Interviewer: A glutamate sits between two arginines on a helix of the target, TniQ from Pseudomonas. A nanobody is set against that site.

Target sequence: MVEDLLPILRDRYPEFFSHAPLREIGCLPGWRGLLDELCGALTTYLKAHPEVPQVRARQVKEKFGGLRFYYSGGDATCRELIARAEERSLATCEVCGRAGMLGGEDWLRVRCLEHVNWLPPSDCA

Starting nanobody: QVQLQESGGGLVQPGGSLRLSCAASGSISSISFVGWYRQPPGKQREWVATIYSDGGTEYADSVKGRFAISRDNAKNTVYLQMNDLKPEDTAVYYCNALKGRQPSWGQGTQVTVSS

A model of the two together, with the target as the first chain:
Amino acid sequence: MVEDLLPILRDRYPEFFSHAPLREIGCLPGWRGLLDELCGALTTYLKAHPEVPQVRARQVKEKFGGLRFYYSGGDATCRELIARAEERSLATCEVCGRAGMLGGEDWLRVRCLEHVNWLPPSDCA
Amino acid sequence: QVQLQESGGGLVQPGGSLRLSCAASGSISSISFVGWYRQPPGKQREWVATIYSDGGTEYADSVKGRFAISRDNAKNTVYLQMNDLKPEDTAVYYCNALKGRQPSWGQGTQVTVSS
């Protein structure tokens, strides 16, 4: 069983995750740290700029090996913070959060050297 | 695709220092990140350090505090400053970069730490 990050993120950042029909975080747990860092940076920025519409996550998943964070609200600065997190995901092992490399032929994924051949448990598919 | 060339390797005594360079054939400012890896004799390649487009850096625990990664966009070069070198740092060092979804590797530079 691969743990879903949504309960953790919803508990820590309800403003971003509690108001949409979001049912899961569609990536492996290794990106927990970068998502937490992103949400912390967004929180700091939005508190300083109350005129900016609240950011709300609509879909968060892996796509073509990298993090994709779809959202409503925010401004250009929020977009830049999110783009930074998406860039870092391309160097972050999706399984464990250590440094990783983009690989795969038919299914792009980012894995550290220890997890290049890692497969999810079959009952999670 | 970016072409990468490492240089600056050599023989050094324990406790010494070396600075490796990773020169890119294209604009390094458009590269998502540059990483350093190393392959010790008879062992698998391992990650050493990464620098991101925003200047952020990360290090493997085994080198943290001793190695420093930096970039010079004007020279299209990333550096790895290696201080307090130890025999276990002996390896071929490779730089790696990602532009878009296309990774690139250099050919490697040998670092030997021996008394």

How do they meet?

Designer: Structures and binding changes here all come from computation, not measurement. Numbering runs sequentially along each chain, not by antibody convention. The binder's CDR1 and CDR2 loops meet the helix carrying the target's Arg84, Glu87, Arg88, Leu90 and Ala91. CDR3 reaches the target's Phe64, Leu90 and Leu102, while the framework covers its Ala99 and Met101. Each trial edits the binder and is compared with the baseline, the best design so far.

Interviewer: With Ser53→Met and Leu98→Phe, would predicted binding stay the same?

Designer: No, it would fall sharply. Ser53 in CDR2 hydrogen-bonds to the target's Glu87, and Leu98 in CDR3 rests against its Leu90 and Leu102. Both replacements are bulkier and may not fit, but there is no reliable pose to show it.

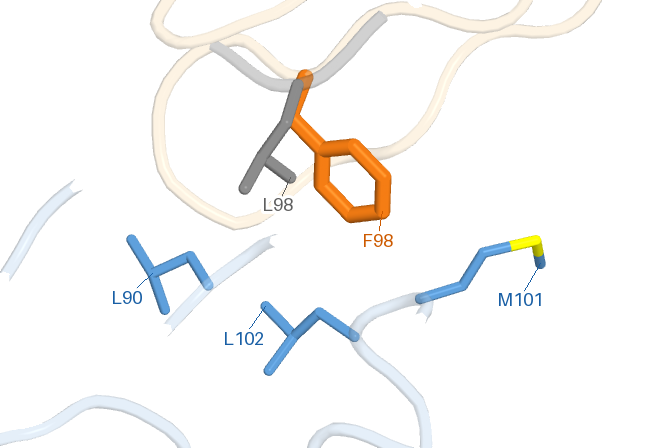
Leu98→Phe overlaid on the baseline pose near Leu90, Met101 and Leu102, with the old side chain gray, the new orange and target residues blue. These views use one predicted model apiece and draw its polar contacts as dashes; only those that persist from model to model count as bonds in the text.

Interviewer: Do Phe33→Val and Ser53→Trp make the binder less sticky?

Designer: Yes, far less, the predictions say, and its placement is uncertain. Valine may be too short to replace CDR1's Phe33 against the target's Leu90 and Ala91, while tryptophan removes the hydroxyl that bonds to Glu87.

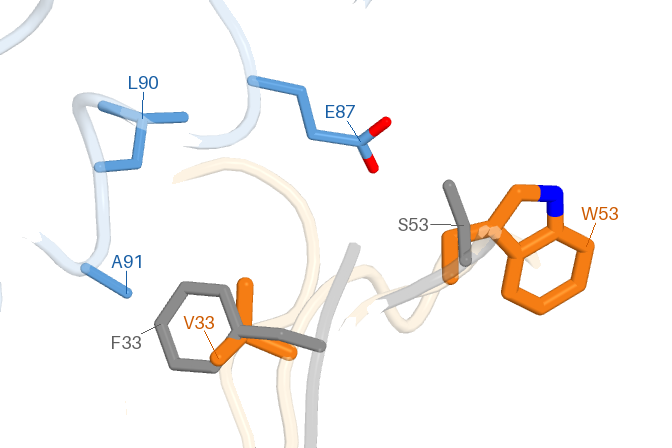
Phe33→Val and Ser53→Trp beside target Glu87, Leu90 and Ala91.

Interviewer: How do Tyr52→Phe and Glu58→Gln change binding?

Designer: They boost predicted binding, and both enter the baseline. In CDR2, Phe52 keeps tyrosine's contacts with the target's Arg88 and Ala91, so the hydroxyl seems dispensable. Gln58 grazes Arg88, where glutamate had no stable partner. Neither edit can be credited alone.

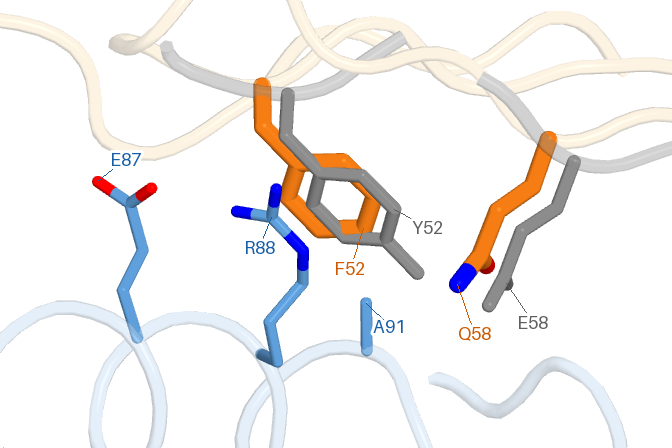
Tyr52→Phe and Glu58→Gln near target Glu87, Arg88 and Ala91.

Interviewer: What's the verdict on Ser53→Tyr with Asn96→Trp?

Designer: Unfavourable, with much weaker predicted binding. Tyr53 trades serine's side-chain hydrogen bond to the target's Glu87 for one involving backbone. Trp96 in CDR3 gains contact with the target's Met101, but an added contact need not mean a better fit.

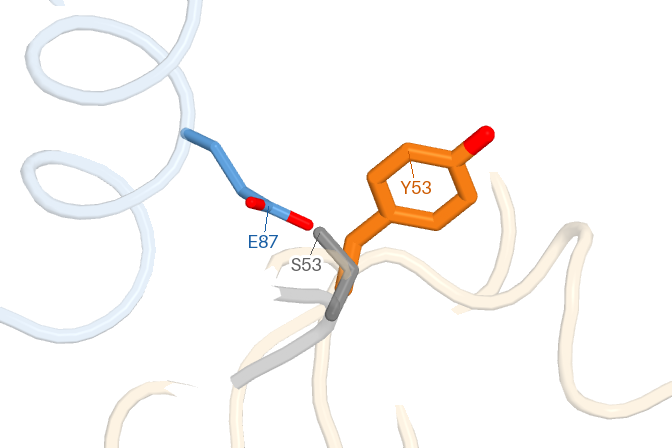
Ser53→Tyr beside target Glu87.

Interviewer: If Ser32→Arg were the only difference, would binding hold steady?

Designer: No, it is predicted to rise greatly, so Arg32 joins the baseline. This CDR1 serine only brushes the target's Glu87. Arginine forms a salt bridge with it and lies against Leu90, probably profiting from both its charged tip and its long hydrocarbon stem. The binder's Ser53 loses its bond to Glu87, while its Tyr37 and Arg45 reach the target's Leu113.

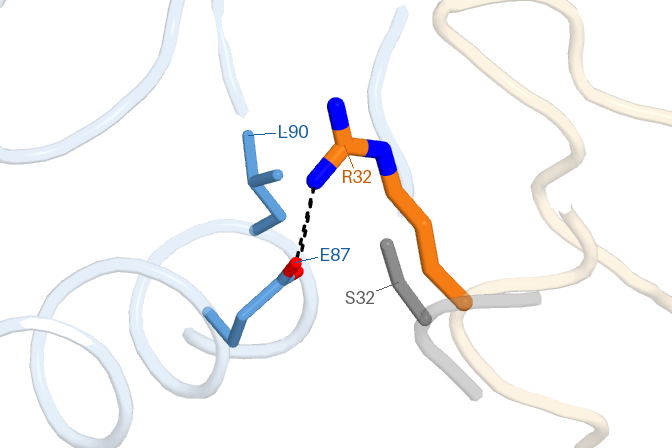
Ser32→Arg beside target Glu87 and Leu90.

Interviewer: Is the variant with Phe33→Ser, Phe52→Ser and Gly56→Thr less sticky?

Designer: Yes, much less in the model, with no dependable pose. The two rings cover the target's Arg88, Leu90, Ala91 and Met101, and small polar serines probably leave that surface bare. Gly56 in CDR2 only skims Arg88, and threonine's role is unclear.

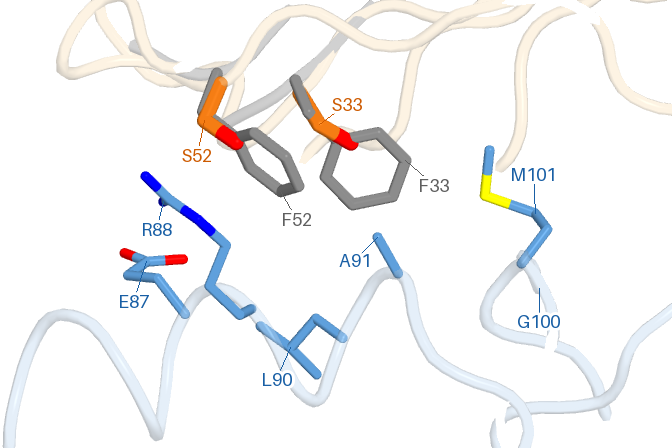
Phe33→Ser and Phe52→Ser overlaid on the baseline pose near target Arg88, Leu90, Ala91 and Met101.

Interviewer: Briefly, what does Gln102→Arg do?

Designer: It erodes predicted binding. Neither side chain at this CDR3 position holds a lasting contact, and the binder's Arg32 even gains packing against the target's Glu87. The contacts don't explain the loss.

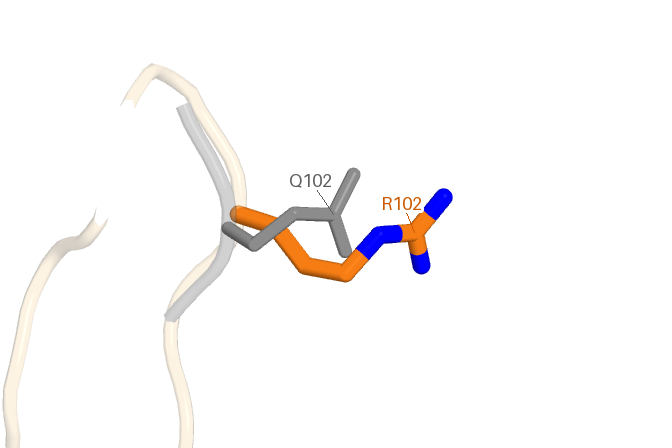
Gln102→Arg, with no target residue close enough to draw.

Interviewer: Your verdict on Asn96→Tyr, Ala97→Val and Arg101→Ile, all in CDR3?

Designer: Strongly unfavourable, as modelled. Tyr96 keeps asparagine's contact with the target's Met101, while Val97 loses alanine's faint one. Ile101 retains the target's Leu102 and adds Leu108, but cannot make arginine's hydrogen bond to the Phe64 backbone. The binder's Arg32 also loses its salt bridge, so the cause may be shared.

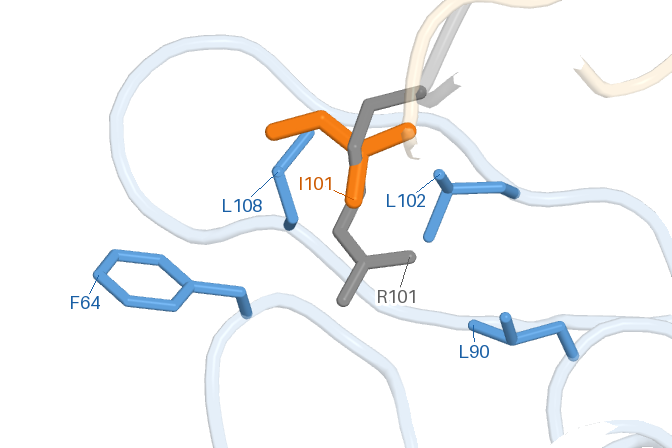
Arg101→Ile among target Phe64, Leu90, Leu102 and Leu108.

Interviewer: Would binding stay the same with Arg32→Leu, Gln58→Asp and Arg101→Met?

Designer: No, the prediction drops steeply. Leu32 cannot form the salt bridge and hardly reaches the target's Glu87 or Leu90, and Asp58 loses the light touch on Arg88. Methionine swaps the backbone hydrogen bond for packing against the target's Phe64 and Leu90, apparently without compensating.

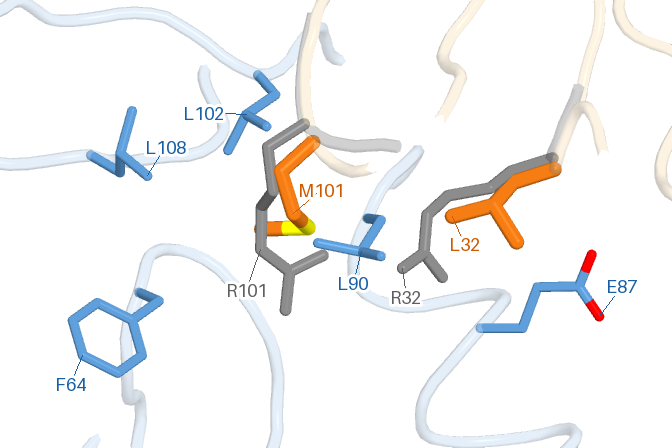
Arg101→Met and Arg32→Leu near target Phe64, Glu87, Leu90 and Leu102.

Interviewer: Do Phe52→Ser, Asp54→Asn and Asn96→Gly reduce stickiness?

Designer: Yes, greatly, by prediction, and the binder sits differently. Ser52 loses the target's Arg88 and Ala91, and Gly96 scarcely meets its Met101. Asp54 in CDR2 forms salt bridges with the target's Arg84 and Arg88; asparagine, similar in shape but uncharged, holds neither.

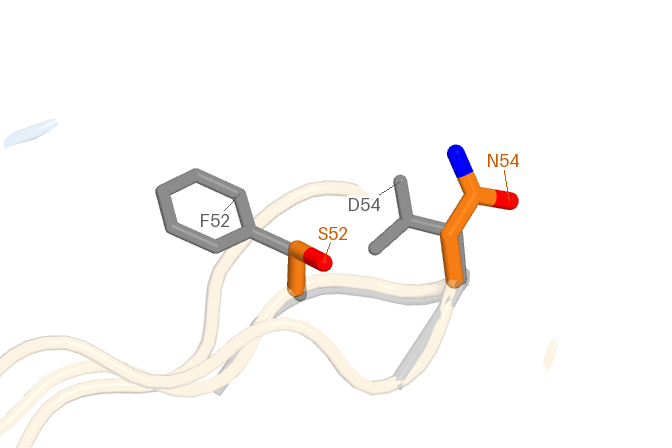
Phe52→Ser and Asp54→Asn, with the old binder overlaid on the new pose and no target residue close enough to draw.

Interviewer: How do Arg32→Tyr, Phe33→Ser and Arg101→Lys affect binding?

Designer: They erode modelled binding severely, and the pose shifts. Tyr32 touches the target's Glu87 without a salt bridge, and Ser33 keeps only a glancing contact with Ala91. Lys101 preserves the charge but not the bond to the target's Phe64. The binder's Leu98 also loses both its leucine partners.

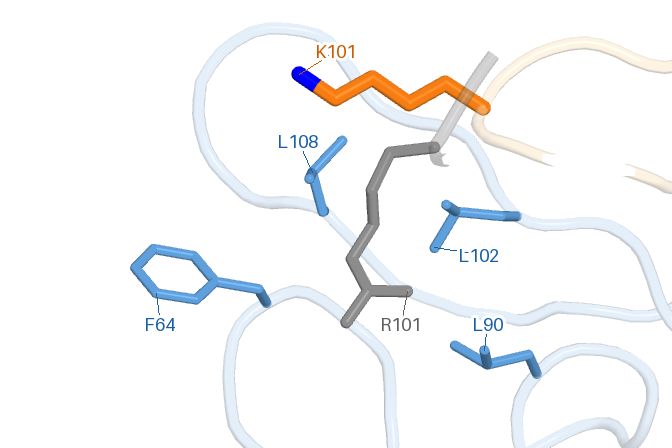
Arg101→Lys near target Phe64, Leu90, Leu102 and Leu108.

Interviewer: And the verdict on Phe52→Pro?

Designer: Unfavourable, with a large predicted loss and no trustworthy pose. Proline removes the flat ring lying against the target's Arg88 and Ala91, and may distort CDR2 as well.

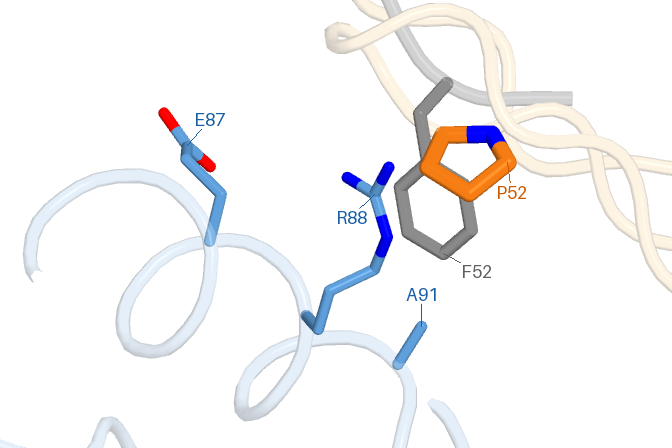
Phe52→Pro overlaid on the baseline pose near target Glu87, Arg88 and Ala91.

Interviewer: With only Phe52→Trp, would binding be unchanged?

Designer: No, it is computed to decrease sharply. Tryptophan keeps the target's Arg88 and Ala91 and adds Glu87, but the binder's Asp54 loses its salt bridge to Arg84. The larger ring may nudge that neighbour out of place.

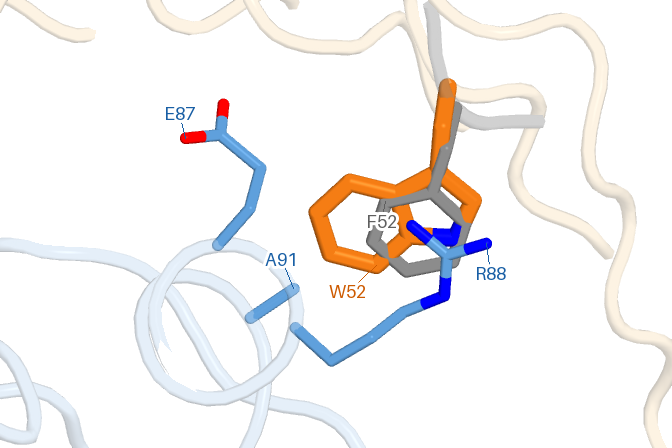
Phe52→Trp against target Glu87, Arg88 and Ala91.

Interviewer: Is the binder less sticky with Phe33→Met and Gly56→Glu?

Designer: Yes, less sticky in the prediction, although Glu56 gains salt bridges to the target's Arg84 and Arg88. Met33 keeps Leu90 and Ala91 but loses the target's Met101, as do the binder's Asn96 and Leu98. Lost packing, or lost glycine flexibility, may outweigh the new charge pairs.

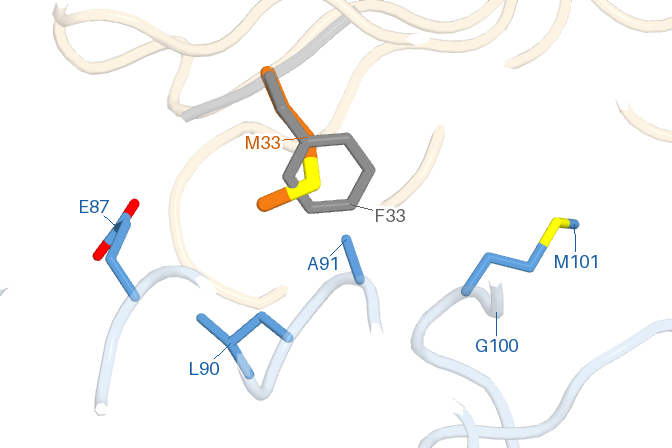
Phe33→Met near target Glu87, Leu90, Ala91 and Met101.

Interviewer: What does Arg32→Tyr do by itself?

Designer: It erodes predicted binding heavily. Tyrosine lies against the target's Glu87 and Leu90 but forms no salt bridge, and contacts around the target's Met101 reshuffle. On this baseline, bulk alone seems a poor substitute for arginine.

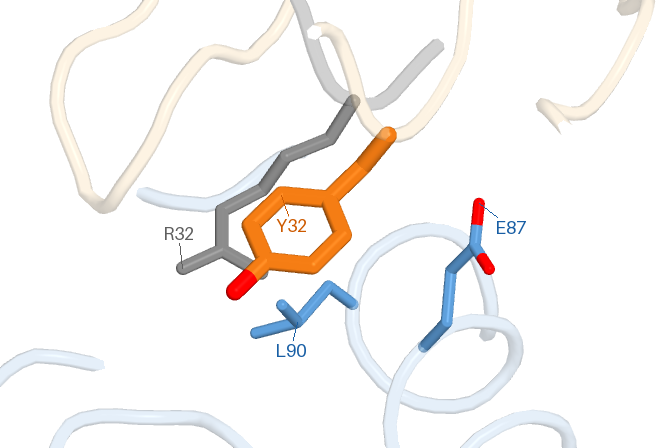
Arg32→Tyr beside target Glu87 and Leu90.

Interviewer: What's the verdict on Phe33→Arg?

Designer: Unfavourable: predicted binding is far weaker, and no pose is convincing. Phenylalanine sits among the target's nonpolar Leu90, Ala91 and Met101, where burying a charge is probably costly.

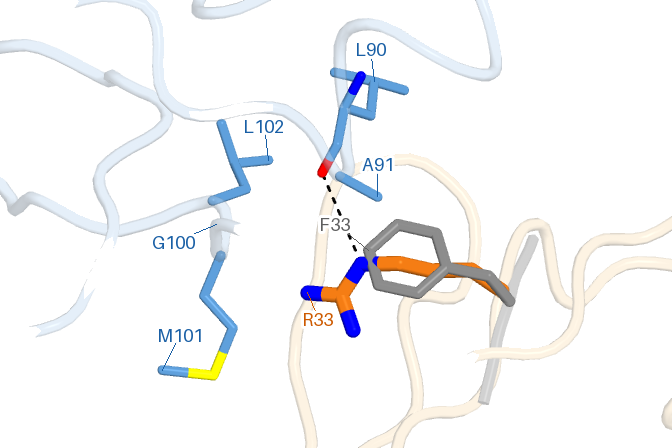
Phe33→Arg near target Leu90, Ala91, Met101 and Leu102.

Interviewer: Would Ile28→Val, Arg101→Tyr and Pro103→His leave binding the same?

Designer: No, predicted binding increases, and all three enter the baseline. Position 28 in CDR1 has no stable contact either way. Tyr101 gives up the backbone hydrogen bond but nestles against the target's Phe64, Leu102 and Leu108. His103 in CDR3 keeps proline's contact with the target's Met101 and adds packing on its Leu102, plus a hydrogen bond to that backbone. These gains plausibly offset the loss of the binder's Arg32 salt bridge, though no edit is isolated.

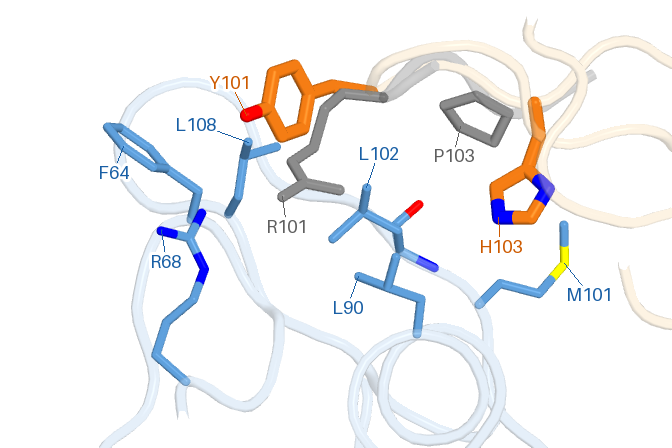
Arg101→Tyr and Pro103→His near target Phe64, Met101, Leu102 and Leu108.

Interviewer: Do Phe52→Ile, Asp54→Leu and Leu98→Asp make it less sticky?

Designer: Yes, far less is expected, with no credible pose. The edits remove a ring from the target's helix, strip the acid paired with its Arg84 and Arg88, and put a charge where leucine meets its Leu90 and Leu102. Any could be responsible.

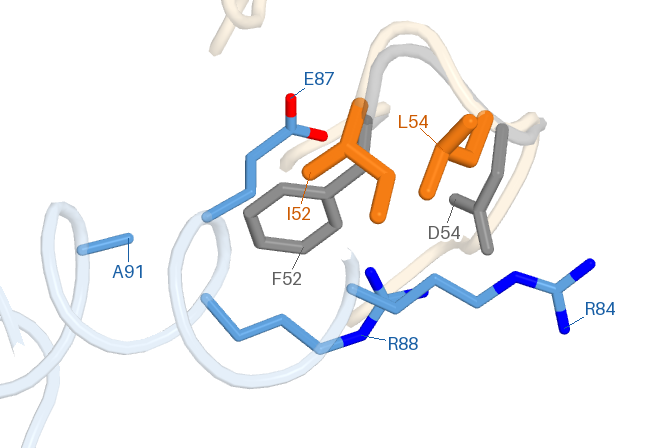
Asp54→Leu and Phe52→Ile overlaid on the baseline pose near target Arg84, Glu87, Arg88 and Ala91.

Interviewer: Which design comes out best?

Designer: The one carrying Ile28→Val, Ser32→Arg, Tyr52→Phe, Glu58→Gln, Arg101→Tyr and Pro103→His. It has a confidently modelled interface and far better predicted binding than the start.

Final sequence: QVQLQESGGGLVQPGGSLRLSCAASGSVSSIRFVGWYRQPPGKQREWVATIFSDGGTQYADSVKGRFAISRDNAKNTVYLQMNDLKPEDTAVYYCNALKGYQHSWGQGTQVTVSS

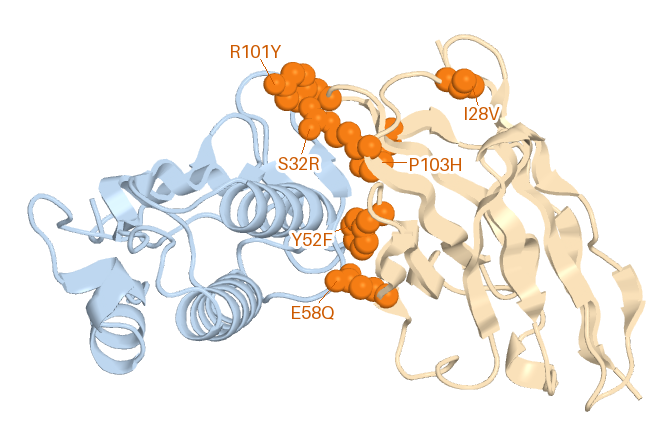
The final complex, with the target pale blue, the binder pale orange and changed side chains as orange spheres.

Interviewer: So what does this target want from a binder?

Designer: Along the helix, the predictions favor phenylalanines at binder positions 33 and 52 flanking the target's Ala91, Asp54 facing its Arg84 and Arg88, and a small Ser53 bonding to its Glu87. They favor arginine at 32, although in the final design it keeps only its packing on the target's Leu90.

In CDR3, they favor Leu98, Tyr101 and His103 over the target's nonpolar patch around Leu102, with histidine also bonding to backbone. The framework's Tyr37, Gln44, Trp47 and Trp105 cover the target's Ala99, Met101 and Leu113.

They argue against a charge at 33, proline or tryptophan at 52, and tyrosine at 32. Bulk at 53, shrinking 33 and losing the acid at 54 also look risky, though those appear only alongside other edits.